Mutations in a nanobody against a Fromanvirus minor tail protein

The target is the minor tail protein from Fromanvirus, possibly a single domain of it.

Target sequence: MNIVNGPIKSAIGLEPGDFWVKMNFVREITEVTYLPVTQEVRISSNYITAHGKSSDVHVISAYEQVKTLLLPEGDV

Starting nanobody, numbered sequentially along the chain, as is the target: EVQLVESGGGVVQPGGSLRLSCAASGFTFSSYDMSWVRQAPGKGPEWVSSIDERGSFILYADSVKGRFTISRDNSKNTLYLQMNSLRPEDTALYYCAYWGGSFDSSSGFILTNHSSQGTLVTVSS

Co-folded model of the target and the binder:
């Protein structure tokens, strides 16, 4: 699997289909929701474990700088 | 120089407990998500547990849920794994890891940028 660094984005700029790393897993973002009262972003993502596909949700500051990834064609 | 030093391994009977520690230096520990990974003899690496930089989010492999507890103390630059109800299949070399922003495809499901000697856990009657 060849993965390369993508652009760094503020969390509010993340989009469904972007890939990121959290807790050392490569994750595909499925939903991003802005929470204006707290200025946070709720990020739903999928990640792969040895036992299959899992999903979870993280809430981070809208201003947090997030490293994205690009997955080359054929490396899914 | 980045250093990760694991300790707390040993020989224990089934049903026993061990507490592993990982002492970190040479980087800003509190800025990194951390993981425990284990490798049994003759097998590839297996992810065990991960914790985010503040301890707000925690994940476990299904095989260890309810038996193992990951934690961290950022004031001591130390990561912990409390292992209870140990089974023979938990026998492995255990090591801690982090990802420093560079991808290393050798790690399989989990991204890590550093390796260490680990601490050996043997569960045997």
């Amino acid at each position: 699997m060849n993965i390369v660094n993508g652009p760094i984005k503020s969390a509010i700029g993340l989009e469904p289909g972007d890939f990121w790393v959290k807790m050392n897993f490569v994750r595909e973002i499925t939903e991003v929701t802005y929470l204006p009262v707290t200025q946070e972003v709720r990020i739903s993502s999928n990640y792969i474990t040895a036992h299959g596909k899992s999903s979870d949700v993280h809430v981070i500051s809208a201003y947090e700088q997030v490293k994205t990834l690009l997955l080359p064609e054929g490396d899914v | 120089e980045v250093q990760l030093v694991e300790s707390g391994g040993g020989v224990v009977q089934p049903g026993g407990s061990l507490r592993l520690s990982c002492a970190a230096s040479g980087f800003t520990f509190s800025s990194y998500d951390m993981s425990w990974v284990r490798q049994a003899p003759g097998k590839g690496p297996e992810w065990v547990s991960s914790i985010d930089e503040r301890g707000s989010f925690i994940l476990y492999a299904d095989s260890v849920k309810g038996r193992f507890t990951i934690s961290r103390d950022n004031s001591k630059n130390t990561l912990y794994l409390q292992m209870n109800s140990l089974r023979p299949e938990d026998t492995a070399l255990y090591y801690c890891a982090y990802w420093g922003g560079s991808f290393d495809s050798s790690s399989g499901f989990i991204l890590t940028n550093h390796s260490s000697q680990g601490t050996l856990v043997t569960v045997s009657s």

All structures and changes in binding described here come from computer prediction, and none has been measured.

Step 1. The binder mutation Phe103Tyr is expected to hurt, and the starting design remains the current lead. Phe103 lies in CDR3, the nanobody's third binding loop, and rests against Ile3 of the target. With tyrosine there, the binder can no longer be placed on the target with confidence. The added hydroxyl may be unwelcome beside an aliphatic side chain, but there is no reliable structure to confirm this.

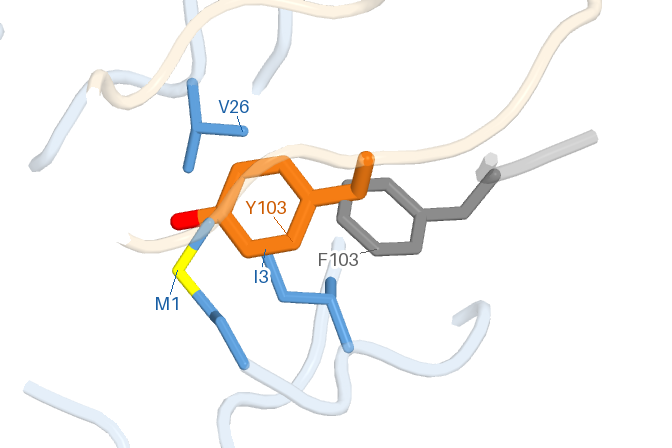
Phe103Tyr overlaid on the earlier pose near target Met1, Ile3 and Val26, with the old side chain in gray, the new one in orange and target residues in blue. The close-ups each come from a single predicted structure, whose polar contacts are dashed; the discussion ignores those that don't recur across predictions.

Step 2. With Gly100Ser, computed binding goes up sharply, and the variant becomes the current lead. Neither residue keeps a steady contact with the target at this CDR3 position, but nearby Phe103 now also reaches target Val4 and Leu69. Serine allows fewer backbone conformations than glycine, so the gain may come indirectly, from a loop held in a more suitable shape.

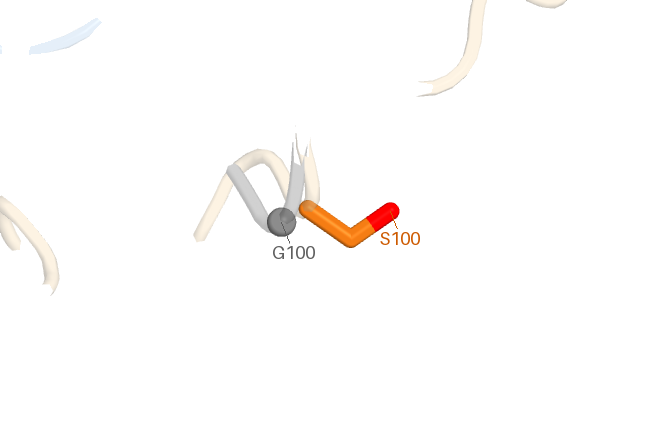
Gly100Ser, with no target residue close enough to be drawn.

Step 3. Ile110Thr lowers computed binding and is set aside. In the current lead, this CDR3 isoleucine lies against target Asn24 and Phe25, whereas the smaller, more polar threonine finds no lasting partner. Binder Phe109 also leaves target Ile48, Thr49 and Ala50. Contacts form elsewhere, including a hydrogen bond from the backbone of binder Trp99 to target Asn24, but they apparently do not repay the lost nonpolar packing.

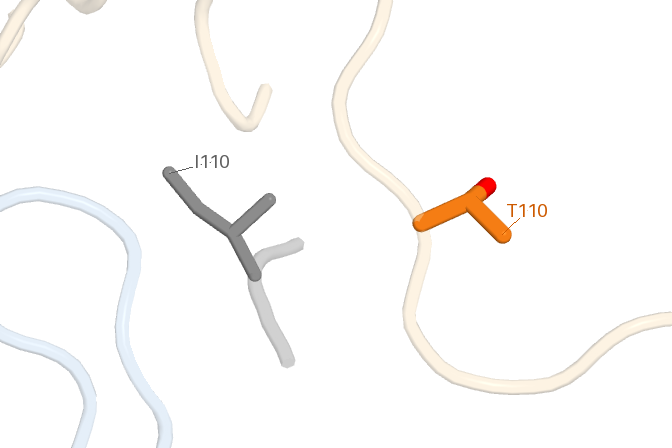
Ile110Thr, with the earlier binder overlaid on the new pose and no target residue near enough to show.

Step 4. Computed binding goes down with Phe57Gly, so the phenylalanine stays. Its ring projects from CDR2, the second binding loop, onto target Lys22, Met23 and His58, while glycine only grazes Met23. Target Lys22 also trades a salt bridge with binder Asp52 for one with binder Asp33. Removing the ring probably costs both buried surface and support for the neighboring charged groups.

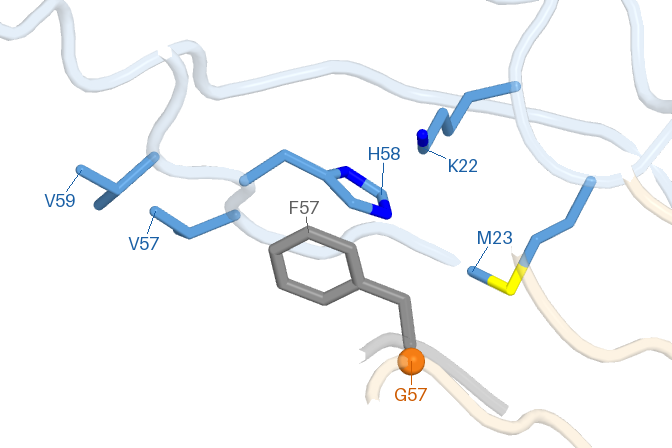
Phe57Gly beside target Lys22, Met23, Val57, His58 and Val59.

Step 5. Leu111Phe is expected to hurt badly and is not kept. At this stage, Leu111 of CDR3 fits against Val21 and Val26, both in target strands, and its backbone forms a hydrogen bond with that of target Asn24. Phenylalanine retains only a glancing contact with Asn24. The loop rearranges, with binder Gly108 bonding to the backbone of target Val26 and binder Phe109 moving to target Asn24. The broad, rigid ring seems to fit poorly where a branched aliphatic side chain meets the valines.

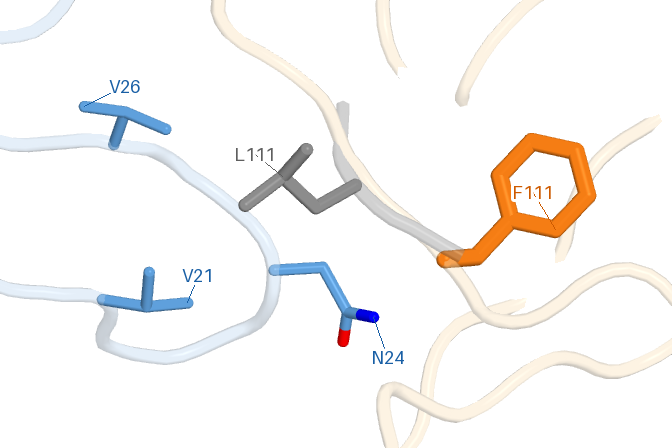
Leu111Phe with target Val21, Asn24 and Val26.

Step 6. Ser102Gly is expected to help, and it joins Ser100 in the current lead. The serine, in CDR3, has no steady partner, and the glycine merely brushes target Asn5. Binder Phe103 even gives up its contacts with target Ile3, Val4 and Leu69, so the contacts do not explain the gain. One possibility is that glycine permits a turn that serine strains.

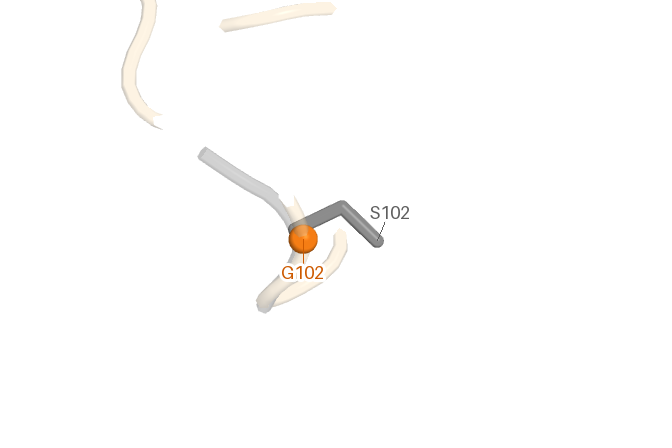
Ser102Gly, with no target residue within drawing distance.

Step 7. Ser56Arg and Asp104Phe together raise computed binding, and both are carried forward. Neither original residue holds on to the target. In CDR2, Arg56 now forms a salt bridge with target Glu64, although it also approaches the like charge of target Lys22. In CDR3, Phe104 covers target Ile3 and Val26, a nonpolar patch that should suit a ring better than a carboxylate. Binder Trp99 reaches target Lys67, binder Gly108 pairs with the backbone of target Val26, and binder Phe109 leaves target Ile48, Thr49 and Ala50 for Asn24. Either mutation could contribute, and this step does not separate them.

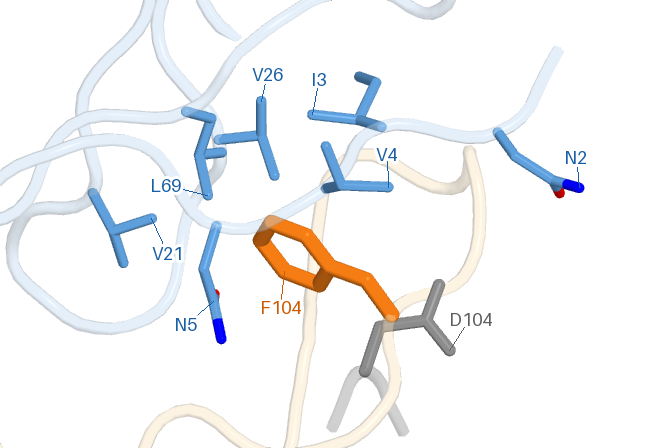
Asp104Phe among target residues including Ile3, Asn5, Val21, Val26 and Leu69.

Step 8. When Tyr32Gly is combined with Gly101Ile, computed binding falls steeply, and the current lead is unchanged. Tyr32, in the first binding loop, CDR1, has a marginal contact with target Lys67 that glycine lacks. In CDR3, the backbone of Gly101 forms a hydrogen bond with target Asn5, which isoleucine only skims. Binder Trp99 also loses target Leu69. A bulky residue at 101 may distort the loop, or the missing tyrosine may leave it unsupported, and the blame cannot be assigned to either alone.

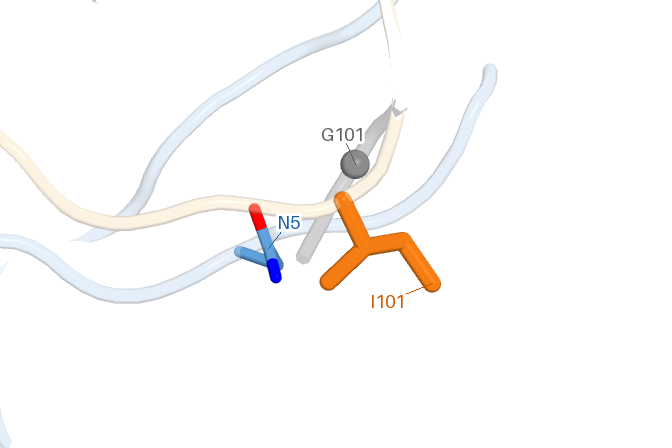
Gly101Ile next to target Asn5.

Step 9. Asp33Glu is expected to hurt, so aspartate is retained. This CDR1 residue forms a salt bridge with target Lys22, lies against target Met23 and hydrogen-bonds to the Met23 backbone. Glutamate keeps all of these and adds hydrogen bonds with target Asn24, but binder Asp52 loses its packing and salt bridge with target Lys22. The longer side chain may disturb the way the acidic groups share that lysine. A residue can gain contacts while the design as a whole fares worse.

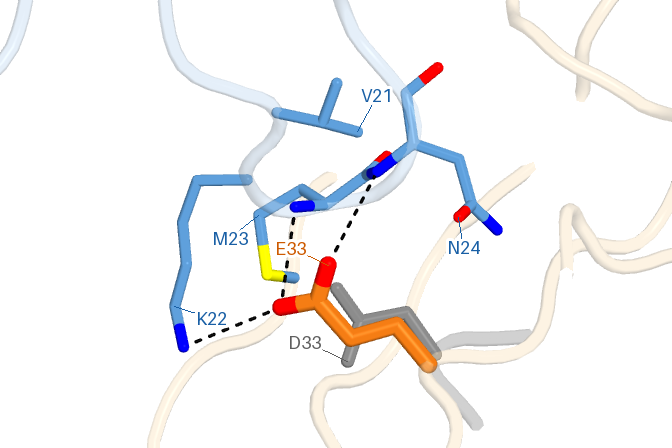
Asp33Glu alongside target Val21, Lys22, Met23 and Asn24.

Step 10. The pair Ile51Trp and Ile110Ser brings a large drop in computed binding and is discarded. Ile51, in CDR2, makes only slight contact with target Met23. Ile110 by now occupies the place earlier held by Leu111, against target Val21 and Val26, with its backbone bonded to that of target Asn24. The variant has no dependable predicted pose. Serine would leave the valines poorly covered and tryptophan might crowd the nanobody's own fold, but their effects cannot be told apart.

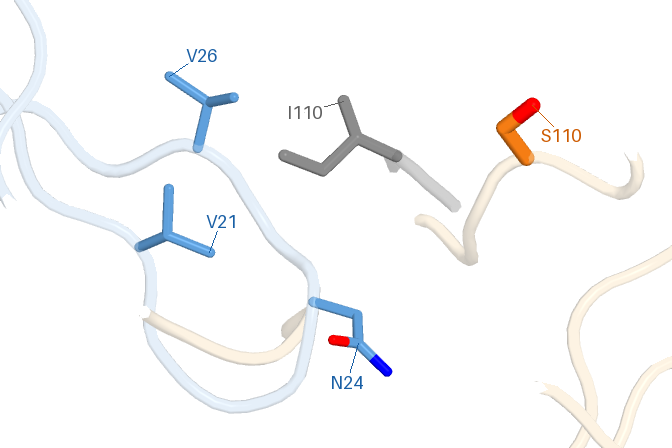
Ile110Ser overlaid on the earlier pose, with target Val21, Asn24 and Val26.

Step 11. Ser50Leu sends computed binding far down, and the current lead stands. Ser50, at the base of CDR2, sits against target Met23 and forms a hydrogen bond with its backbone. With leucine, the placement of the binder becomes uncertain. Its side chain cannot make that bond, and it probably needs more room than this close approach allows.

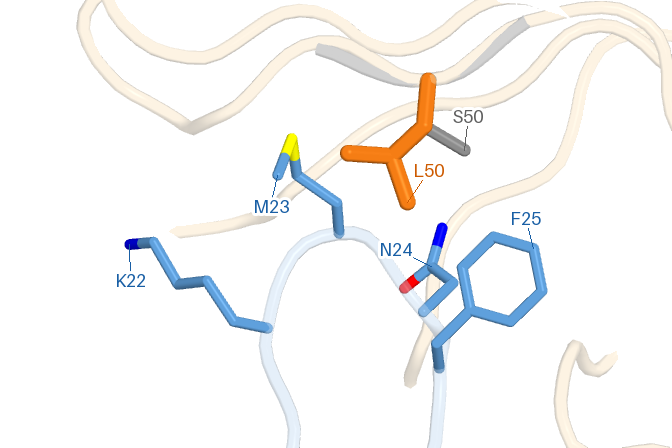
Ser50Leu overlaid on the earlier pose, near target Lys22, Met23, Asn24 and Phe25.

Step 12. Ser50Ile is also expected to hurt severely and is rejected. Again no trustworthy arrangement replaces the serine's contact with target Met23. Two differently branched hydrophobic residues thus fare alike, which suggests that the position needs small size, a hydroxyl or both, even though its partner is a nonpolar methionine.

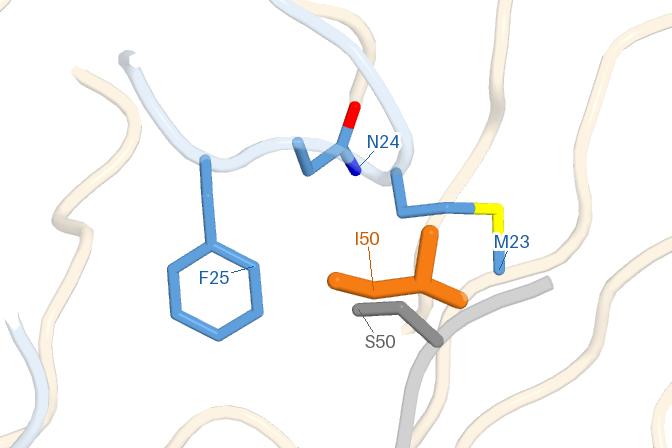
Ser50Ile with target Met23, Asn24 and Phe25.

Step 13. Computed binding goes down a long way with Phe109Asn and Ile110Arg, and neither is kept. In the current lead, Phe109 lies over target Asn24 and Phe25, while Ile110 meets target Val21 and Val26. Neither replacement holds a steady contact, and the backbone hydrogen bonds from binder positions 108 and 110 to target Val26 and Asn24 disappear. The nonpolar side chains probably anchor this stretch of CDR3 so that its backbone can pair with the target.

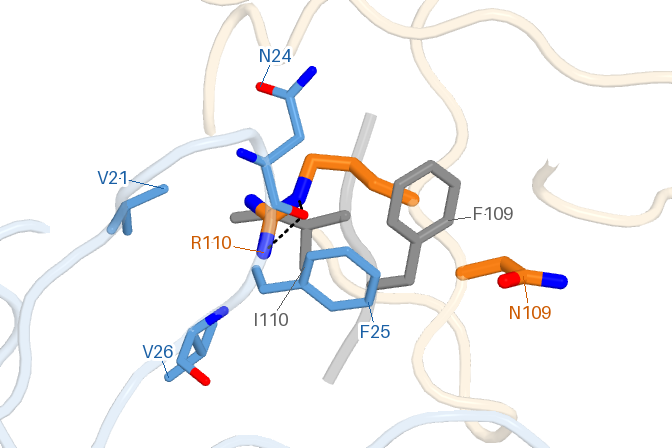
Phe109Asn and Ile110Arg near target Val21, Asn24, Phe25 and Val26.

Step 14. Leu59His reduces computed binding, so leucine remains. At the far end of CDR2, Leu59 nestles among target Met23, Phe25 and Tyr47. Histidine keeps the contact with Met23 and forms hydrogen bonds with target Tyr47 and Asp56, but no longer packs against the aromatic rings. Polar groups must shed water to bond at an interface, and here the new bonds seem to be worth less than the hydrophobic fit they replace.

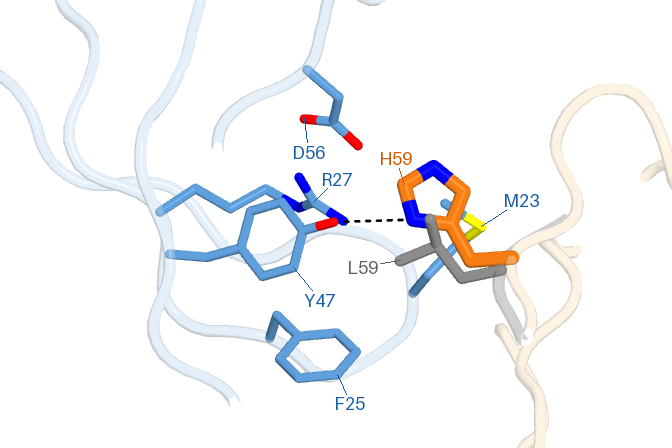
Leu59His with target Met23, Phe25, Arg27, Tyr47 and Asp56.

Step 15. Phe57Tyr is expected to hurt and is not adopted. Phe57 now contacts target Lys22, Met23, His58 and Ile60. Tyrosine keeps Met23 and His58 and gains a hydrogen bond to the backbone of target Val59. Binder Arg56 also turns to that backbone, and both it and binder Arg54 lose their salt bridges with target Glu64. Accommodating the hydroxyl appears to shift CDR2 away from better interactions.

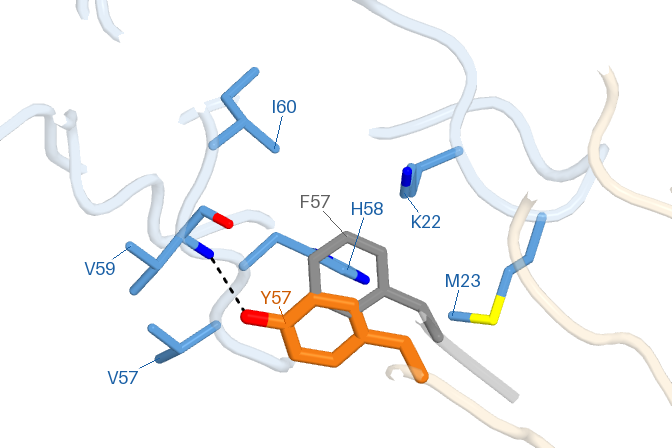
Phe57Tyr among target residues including Lys22, Met23, His58, Val59 and Ile60.

Step 16. With Arg56Phe, computed binding drops heavily, and arginine stays in the current lead. The mutation removes the like charge near target Lys22, but also the salt bridge with target Glu64, and the ring finds no steady contact in exchange. Farther off, binder Ile110 loses target Val26. The attraction to Glu64 seems to outweigh any repulsion from the lysine.

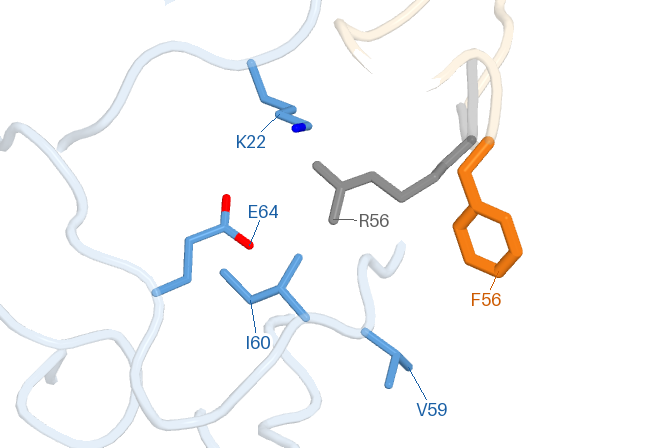
Arg56Phe near target Lys22, Val59, Ile60 and Glu64.

Step 17. Trp99Val takes computed binding down and is left behind. At the start of CDR3, the large indole of Trp99 spans target Val21, Lys67 and Leu69, all in strands. Valine reaches none of them and touches target Asn24 instead, while binder Phe104 picks up target Met1. Hydrophobic character alone is apparently not enough at a position that calls for reach and breadth.

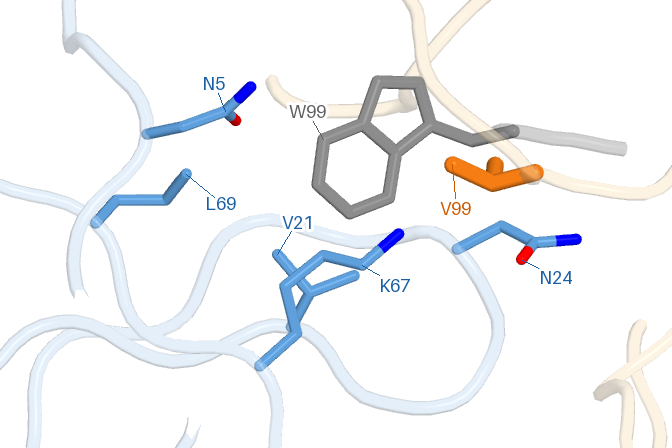
Trp99Val with target Asn5, Val21, Asn24, Lys67 and Leu69.

Step 18. Glu53Arg with Arg56His is expected to hurt greatly, and the pair is dropped. In the current lead, these CDR2 residues complement neighboring target charges, with Glu53 bridging to Lys22 and Arg56 to Glu64, although each also lies near a like charge. The variant cannot be positioned reliably. Arginine at 53 would reverse the charge facing the lysine, and a shorter, mostly neutral histidine would be a poor partner for the glutamate. Either or both could account for the loss.

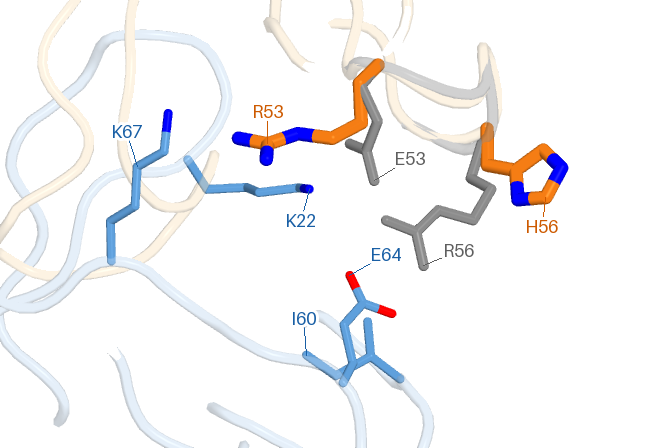
Glu53Arg and Arg56His overlaid on the earlier pose, with target Lys22, Ile60, Glu64 and Lys67.

Step 19. Computed binding goes down with Arg56Ile, leaving the current lead in place. Like phenylalanine, isoleucine gives up the salt bridge with target Glu64 and makes no lasting contact of its own, though the penalty is smaller. Both single replacements point to the value of a long, positively charged side chain here.

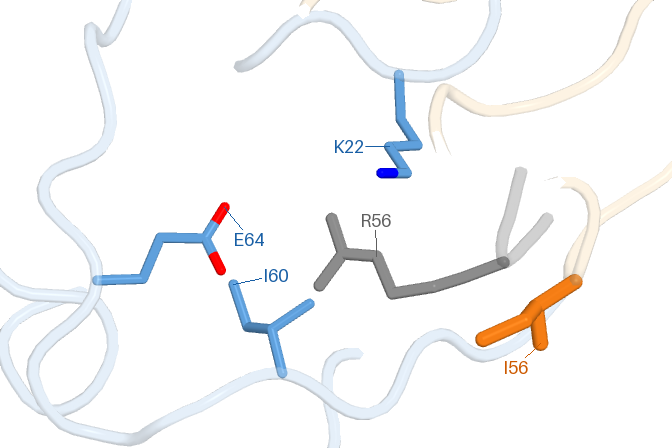
Arg56Ile beside target Lys22, Ile60 and Glu64.

The best design overall is the one from step 7, carrying Ser56Arg, Gly100Ser, Ser102Gly and Asp104Phe. Its computed binding is far better than that of the start, and its interface is predicted with confidence.

Final sequence: EVQLVESGGGVVQPGGSLRLSCAASGFTFSSYDMSWVRQAPGKGPEWVSSIDERGRFILYADSVKGRFTISRDNSKNTLYLQMNSLRPEDTALYYCAYWSGGFFSSSGFILTNHSSQGTLVTVSS

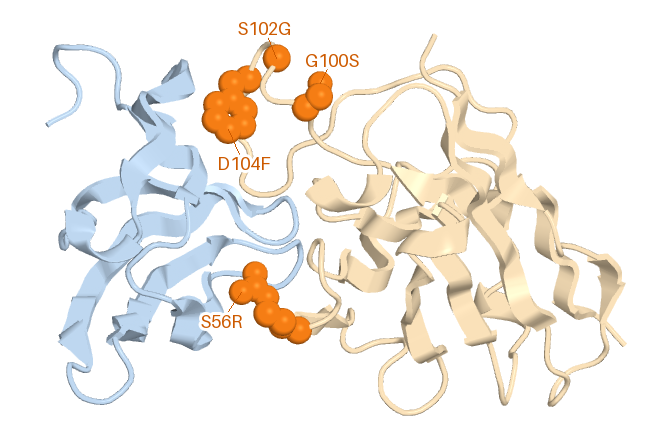
The whole final complex, with the target in pale blue, the binder in pale orange and the side chains that differ from the start as orange spheres.

The predictions favor a binder that surrounds the target stretch from Val21 to Val26, bonding to its backbone and covering its nonpolar side chains. Short polar binder residues suit the center, where Asp33 and Ser50 bond to the backbone of target Met23 and Ser35 bonds to target Asn24. Around them, binder Phe57 and Leu59 enclose target Met23, and Leu59 and Trp47 meet target Phe25. The charged edge is best served by both signs, with binder Asp33, Asp52 and Glu53 facing target Lys22, and binder Arg54 and Arg56 facing target Glu64. The roles of Ser35, Trp47, Asp52 and Arg54 rest on modelled contacts alone, since none is mutated.

In CDR3, the predictions favor a large aromatic residue at 99 and hydrophobic side chains at 104, 109 and 110, which together cover target Ile3, Val21, Phe25, Val26 and Leu69. Binder Gly101 and Gly108 supply backbone hydrogen bonds, while serine at 100 and glycine at 102 probably act through loop shape. The changes to avoid are bulky hydrophobic residues at 50, phenylalanine at 111, a longer acid at 33, small residues at 57 or 99, loss of the positive charge at 56, and added polarity at 57, 59 or 110. On this target, an extra hydrogen bond is not expected to help when it displaces good packing or an existing salt bridge.